Client: The target is a DUF4019 domain-containing protein from Vibrio jasicida: MFRKLLILMMLWPFSVLASSGSSTQSALDWLKLVDDSQYQQSWIESSSLFQEQVSEQTWLGAMNSIRAPLAKVNSRKKISEEEMQSPPNVPAGEYVVFQFKTSFANKDDAIETVTVVKQDMQWRVVGYFIK

The starting minibinder is: QPFFNFEYMSEEELEELFEEIEEKIEELEEAGDSEEIKEELKLLRFMLSFYGTIILKMAYKKKNQQ

Predicted complex (target, then binder):
Amino acid sequence: MFRKLLILMMLWPFSVLASSGSSTQSALDWLKLVDDSQYQQSWIESSSLFQEQVSEQTWLGAMNSIRAPLAKVNSRKKISEEEMQSPPNVPAGEYVVFQFKTSFANKDDAIETVTVVKQDMQWRVVGYFIK
Amino acid sequence: QPFFNFEYMSEEELEELFEEIEEKIEELEEAGDSEEIKEELKLLRFMLSFYGTIILKMAYKKKNQQ
């Protein structure tokens, strides 16, 4: 019976792959926290630069005022992805700017702009805007 | 120099900045697809998302003022 080896192999590869996703997947994983109203966790998992810009309390209040009224996501499509190195007036680093075309229950044809920065070998959100 | 600290900008200044960024993006989106336009759009979209965080802070602060 070889169950021990099979379990170990299944757990190890999946854990490693899940923790090292692409910048797009990192943005989408973060957006899932926001979509599920896990605003505290979305702040915790954001970049240190984001956390320096806005306190957890401010983020929760803002998201409850701005994002929560839009309600659930019906669809989301990435429509642009642009790498940006060392934008002016921010710390040097690797950034990716995404745009998503998103339909919410209470707002059609929204554009979500999400920016991630590479931090500690992971992509973390540093900016979010809904238009 | 430390990165931008949005706590020192007035609500009015930030709203004007957002309107200017959004207007410029709309102009460039209608202007074409040159590499120069794409680069400028990328920068403006970065600034929009980055300053969007600042606007969210102001919306929360405004809600808590009595």
């Amino acid at each position: 019976m070889f169950r021990k080896l099979l379990i170990l192999m299944m757990l190890w590869p999946f854990s490693v792959l899940a923790s090292s996703g692409s910048s797009t997947q990192s943005a989408l994983d973060w957006l899932k926290l926001v979509d599920d109203s896990q605003y505290q966790q979305s702040w915790i998992e954001s970049s240190s630069l984001f956390q320096e810009q806005v306190s957890e309390q401010t983020w929760l209040g803002a998201m409850n005022s701005i994002r929560a009224p839009l309600a659930k996501v019906n669809s989301r499509k990435k429509i642009s992805e642009e790498e940006m190195q060392s934008p002016p007036n921010v710390p040097a680093g690797e950034y990716v700017v995404f745009q998503f075309k998103t339909s919410f229950a209470n707002k059609d044809d929204a554009i979500e702009t999400v920016t991630v920065v590479k931090q500690d070998m992971q992509w973390r959100v540093v900016g979010y805007f809904i238009k | 120099q430390p990165f931008f600290n949005f706590e020192y900008m007035s609500e009015e200044e930030l709203e004007e900045l957002f309107e200017e960024i959004e207007e410029k993006i709309e102009e460039l989106e209608e202007a074409g697809d040159s590499e120069e336009i794409k680069e400028e759009l990328k920068l403006l979209r970065f600034m929009l998302s980055f300053y969007g965080t600042i606007i969210l802070k102001m919306a929360y602060k405004k809600k808590n003022q009595q």

Where do they meet?

Consultant: The binder's second helix lies across target strands and helices. Binder Phe46 sits in a largely hydrophobic patch, while binder Ser49 pairs backbones with target Tyr128. Nothing here has been made or measured; all structures and outcomes are computed.

Client: With the start as our baseline, what happens to affinity when L56G is introduced?

Consultant: Predicted affinity holds steady. Glycine gives up leucine's packing against target Ile66, while binder Thr53 gains a hydrogen bond to the target's Tyr128 backbone, perhaps compensating. The baseline stays.

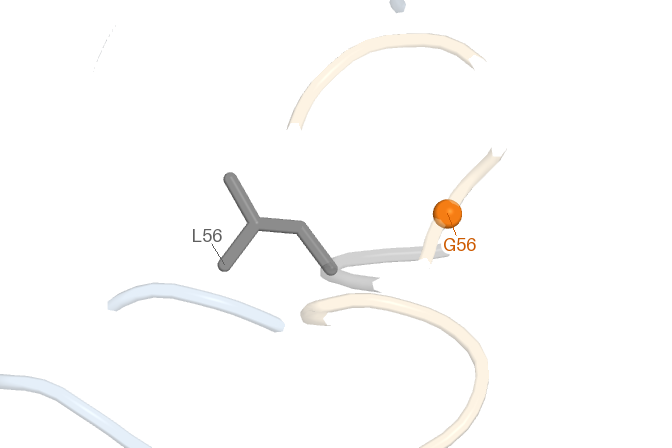
L56G, with the old binder laid onto the new pose, the old side chain gray and the new residue orange; target residues, blue elsewhere, are too distant to draw. Here and below, any dashes link polar atoms that lie close in one sampled model; the discussion ignores those that don't recur across predictions.

Client: Tell me whether S49N leaves binding better or worse than the baseline.

Consultant: Worse, by prediction, so serine stays. It nestles against target Thr113, Gly127 and Tyr128 and hydrogen-bonds to Thr115. With asparagine, the binder cannot be reliably placed, suggesting little room for a larger side chain.

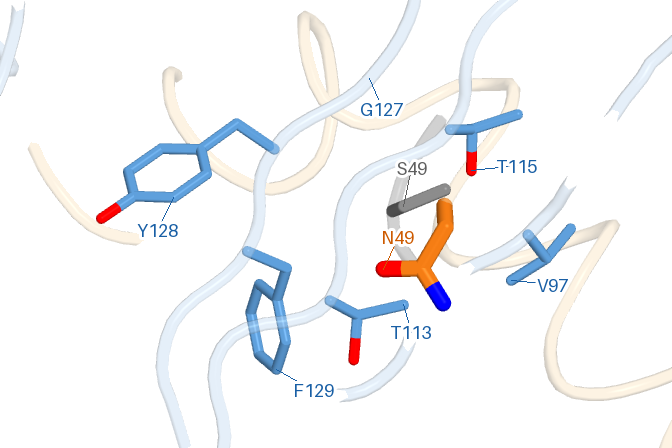
S49N beside target Thr113, Thr115, Gly127 and Tyr128.

Client: What is the expected affinity change for F46I/S49Q/F50Q?

Consultant: A decrease, and the set is dropped. It enlarges binder Ser49 and removes two rings, one facing target Met84 and Tyr95, the other target Leu49 and Val126. No dependable pose emerges, and the effects cannot be separated.

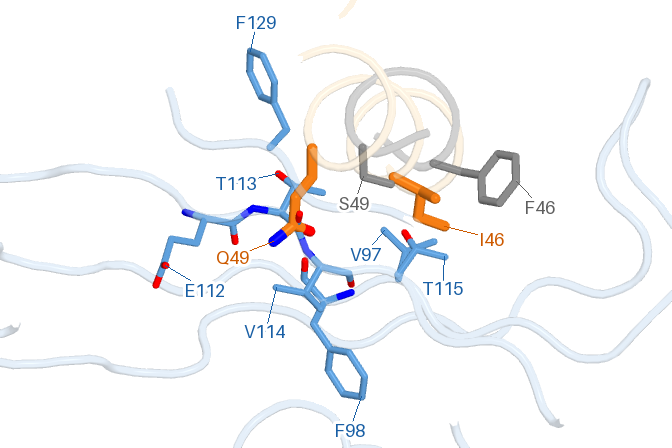
F46I and S49Q laid onto the earlier pose, near target Val97, Thr113 and Thr115.

Client: If K57A goes in, is the complex more or less stable?

Consultant: More stable in the model, making this the baseline. Lysine lies against target Thr58, whereas alanine meets target Val54. A small, helix-friendly side chain may suit that nonpolar spot, even though binder Glu26 loses its salt bridge to target Lys131.

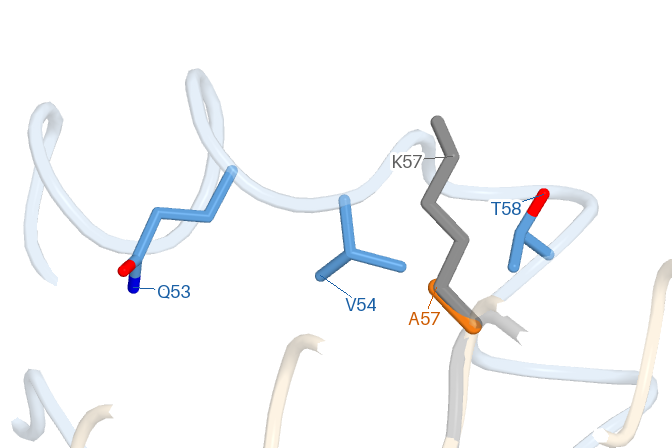
K57A with target Gln53, Val54 and Thr58.

Client: Would F50R be a step backward?

Consultant: No, a predicted step forward, and it is carried on. In the starting design, phenylalanine rests against target Leu49, Gln53, Val90 and Val126. Arginine keeps the Val90 contact and hydrogen-bonds to Gln53, so its greasy stem and polar tip may match this mixed surface. Binder Glu26 also regains its salt bridge.

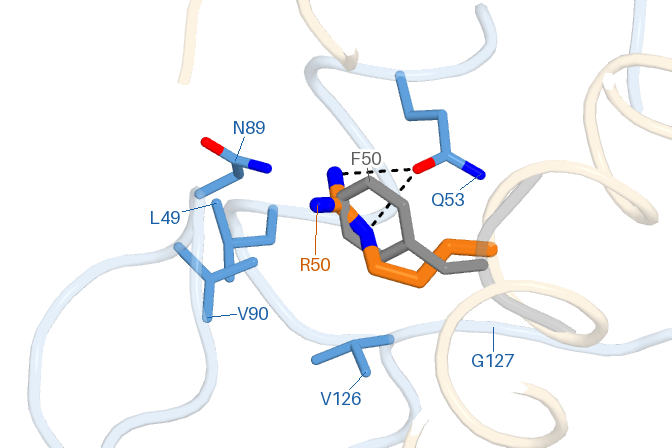
F50R among target Leu49, Gln53, Val90 and Val126.

Client: What happens to affinity with F4Q/G52L/I54L?

Consultant: Computed affinity falls, so none is kept. Binder Gln4 trades packing on target Asn89 for a backbone hydrogen bond. Binder Leu52 reaches target Ile66, where glycine only skims target Tyr128 and Phe129, and binder Leu54 loses isoleucine's contact with target Gln53. Binder Phe18 also leaves Phe129. Added bulk may shift the helix, but no substitution is isolated.

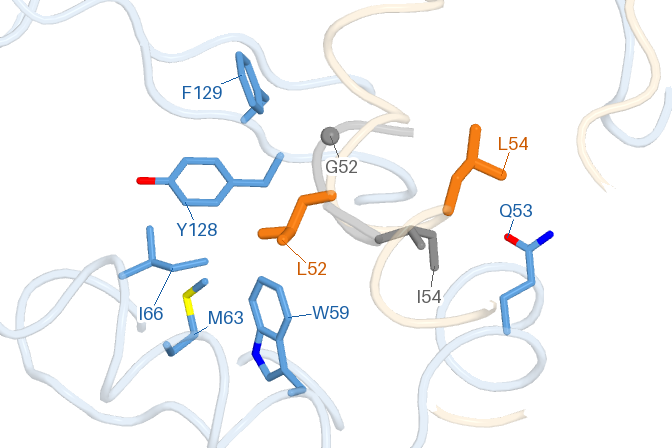
G52L and I54L with target Gln53, Ile66, Tyr128 and Phe129.

Client: Does Q1N leave binding better or worse?

Consultant: Neither; predicted binding looks about equal, and the baseline stands. The binder's terminal residue loses a backbone hydrogen bond to target Asn89, which apparently matters little.

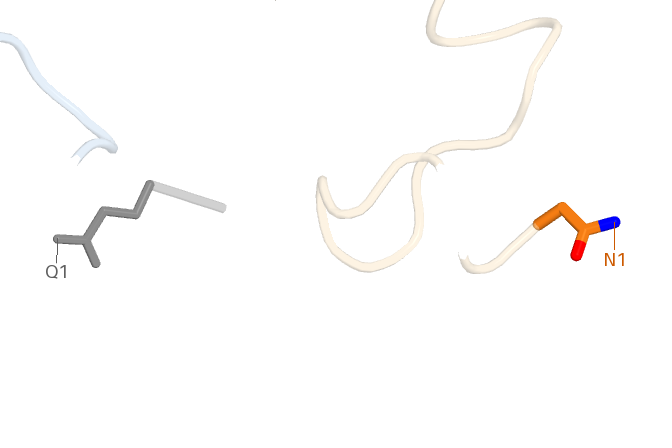
Q1N, with the old binder laid onto the new pose and no target residue near enough to draw.

Client: What affinity change is expected for E22D/Y60L/K63I?

Consultant: A large decrease, so it is discarded. Binder Asp22 retains the salt bridge to target Lys131, and binder Ile63 loses only a glancing contact with target Ser65. Binder Tyr60, however, covers target Gly61 and Ala62, while leucine merely grazes Ser65 and Ile66. Binder Thr53 also loses packing on target Phe50 and backbone pairing with Tyr128. Losing the flat ring is a plausible, unproven cause.

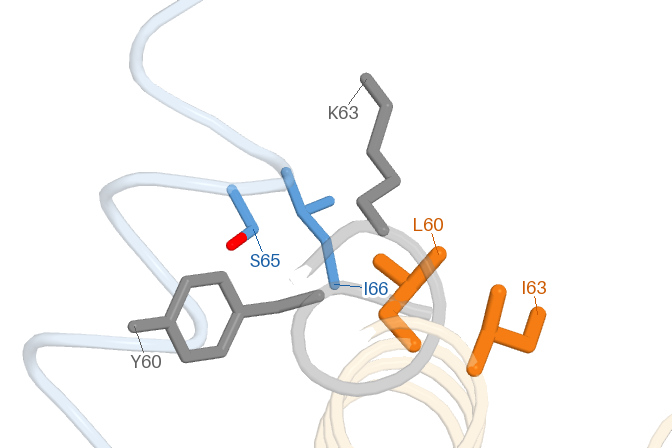
Y60L and K63I near target Ser65 and Ile66, with the old binder laid onto the new pose.

Client: Would K61E make the complex more or less stable?

Consultant: About equally stable, as modelled, so lysine remains. It hardly reaches target Thr58, whereas glutamate packs there and forms a hydrogen bond. Contacts with target Trp59 and Tyr128 are lost elsewhere, possibly cancelling the gain.

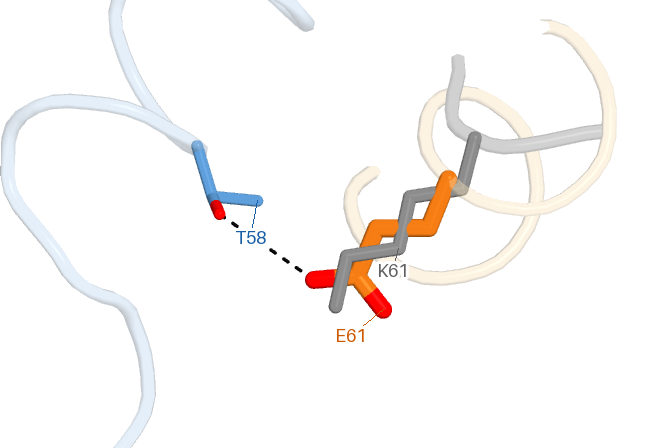
K61E beside target Thr58.

Client: Is T53S a step backward?

Consultant: Yes, predicted binding worsens, and threonine stays. It touches target Phe50 and Trp59 and hydrogen-bonds with the Tyr128 backbone; serine only brushes target Val54 and Tyr128. Threonine's methyl group probably helps seat the residue.

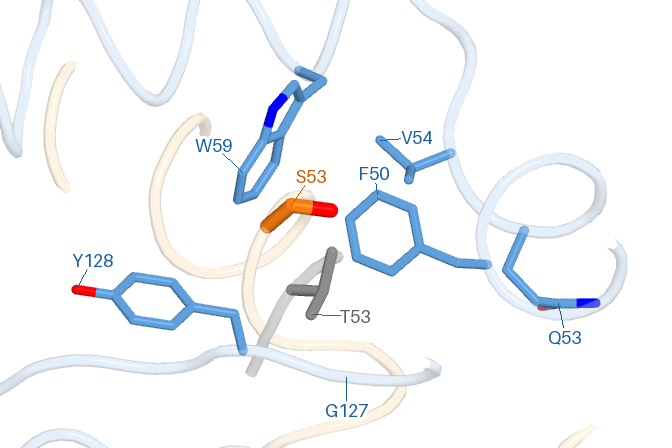
T53S among target Phe50, Val54, Trp59 and Tyr128.

Client: What happens to affinity when F3Y/E22Q/L56Y is introduced?

Consultant: Predicted affinity rises, and all three enter the baseline. Binder position 3 has no lasting contact either way, and binder Gln22 surrenders a salt bridge to target Lys131. Binder Tyr56 keeps leucine's contacts with target Ile66 and Phe129, leaves Tyr128, and adds Met63 and a hydrogen bond to the Ile130 backbone. Its ring and hydroxyl offer a likely explanation, though this trial cannot assign credit.

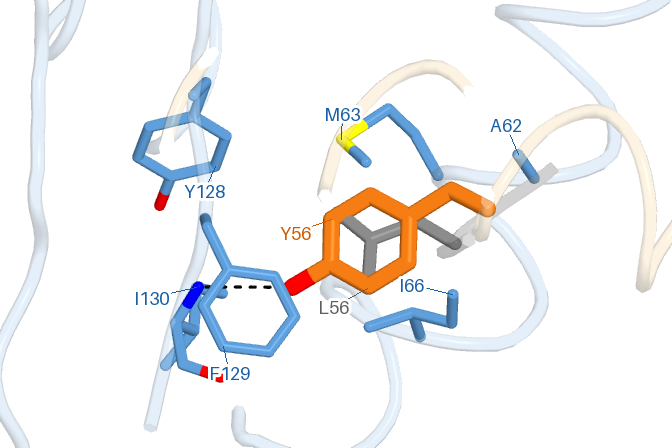
L56Y with target Met63, Ile66, Phe129 and Ile130.

Client: Tell me whether F18L/T53S/K61E binds better or worse.

Consultant: Worse, the prediction says, leaving the baseline unchanged. Binder Leu18 scarcely reaches target Phe129, where phenylalanine packs, and binder Ser53 loses the hydrogen bond to target Tyr128. Binder Glu61 gains one to target Thr58, apparently not enough to compensate.

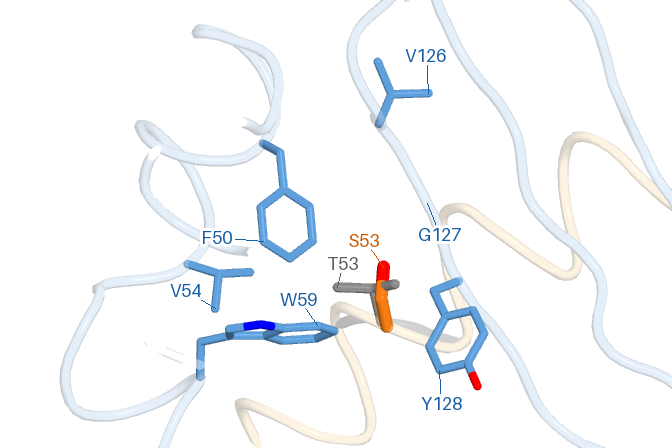
T53S near target Phe50, Trp59 and Tyr128.

Client: What is the expected affinity change for F46W?

Consultant: A large decrease, so phenylalanine is retained. It fits among target Met84, Pro87, Val90, Tyr95, Val97 and Thr115. Tryptophan touches these plus Pro88 and Val126, but binder Arg50 loses target Val90. The pocket may already be full, so extra contacts could mean crowding.

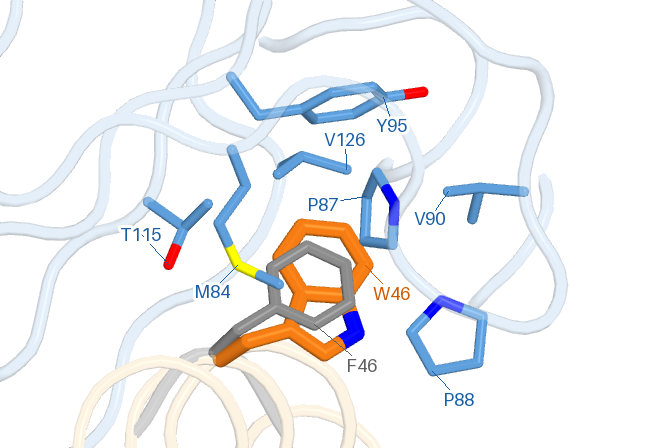
F46W among target Met84, Pro87, Pro88, Val90 and Tyr95.

Client: With F18A/R45Y/S49N, is the complex more or less stable?

Consultant: Far less stable by prediction, and the set is dropped. It removes the binder ring on target Phe129, replaces the arginine that hydrogen-bonds to target Gln99, and repeats the unfavorable S49N. The pose is too uncertain to read new contacts.

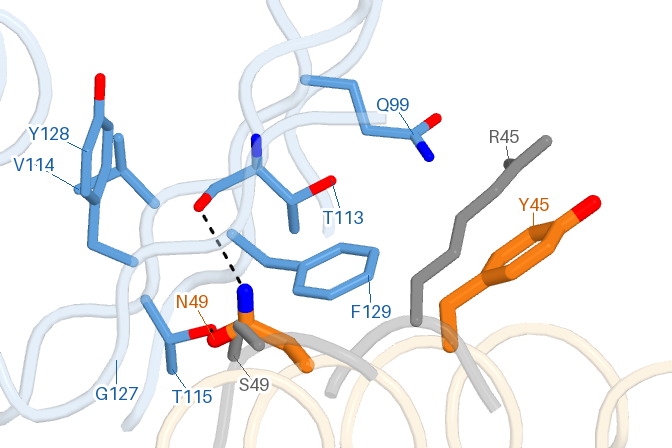
S49N and R45Y with target Gln99, Thr113, Thr115 and Tyr128.

Client: Would T53S alone set the current baseline back?

Consultant: Yes, modelled binding worsens again, so threonine remains. Here serine keeps both the contact with target Phe50 and the hydrogen bond to target Tyr128, so the contacts do not explain the loss.

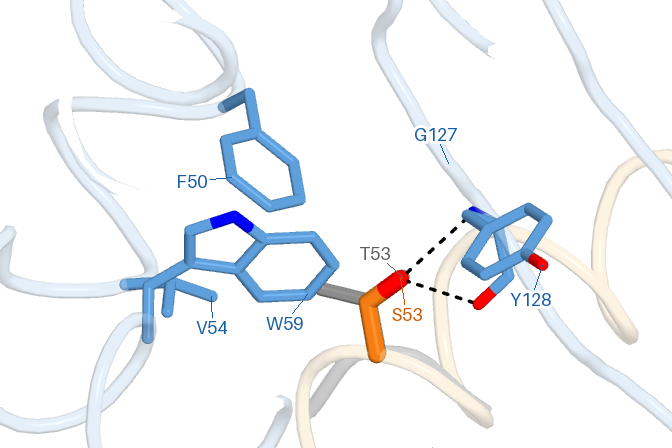
T53S beside target Phe50, Val54 and Tyr128.

Client: What does F4Y/T53M/Y60M do to affinity?

Consultant: Predicted affinity falls sharply, and nothing is kept. Binder Tyr4 loses the backbone hydrogen bond to target Asn89. Binder Met53 exchanges target Phe50 and the Tyr128 hydrogen bond for packing around Ile66 and Phe129, while binder Met60 leaves target Thr58, Gly61 and Ala62. Binder Tyr56 also loses target Met63 and Ile130, perhaps displaced by Met53.

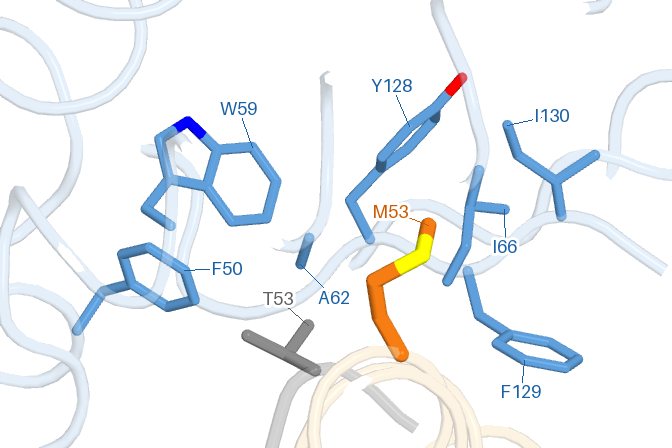
T53M among target Phe50, Ile66, Tyr128, Phe129 and Ile130.

Client: Which design is best overall?

Consultant: F3Y/E22Q/F50R/L56Y/K57A, predicted to bind far better than the start: QPYFNFEYMSEEELEELFEEIQEKIEELEEAGDSEEIKEELKLLRFMLSRYGTIIYAMAYKKKNQQ

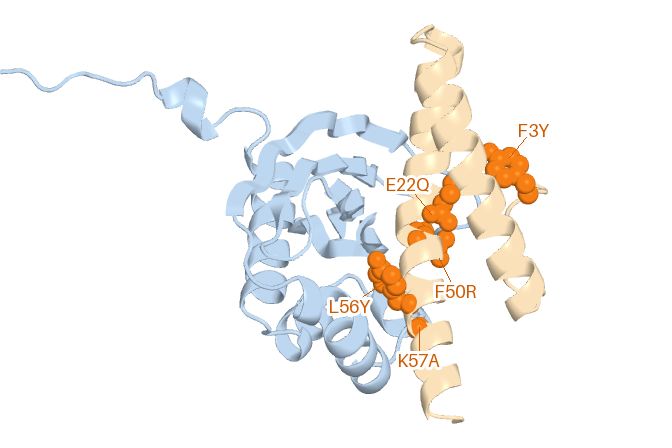
The final complex, with the target pale blue, the binder pale orange and side chains changed from the start as orange spheres.

Client: What does this target want from a binder?

Consultant: The predictions favor a closely fitted helix. On the binder, that means Phe46 in the hydrophobic pocket, small Ser49 and Thr53 along the target strand, Arg50 combining packing with hydrogen bonding, and compact Ala57. Aromatic Phe18, Tyr56 and Tyr60 also look favorable, though that evidence comes from combined substitutions.

They disfavor tryptophan at 46, asparagine at 49 and serine at 53, and less certainly extra bulk at 52 or 53. Side chains that fit the available space appear to matter more than added contacts.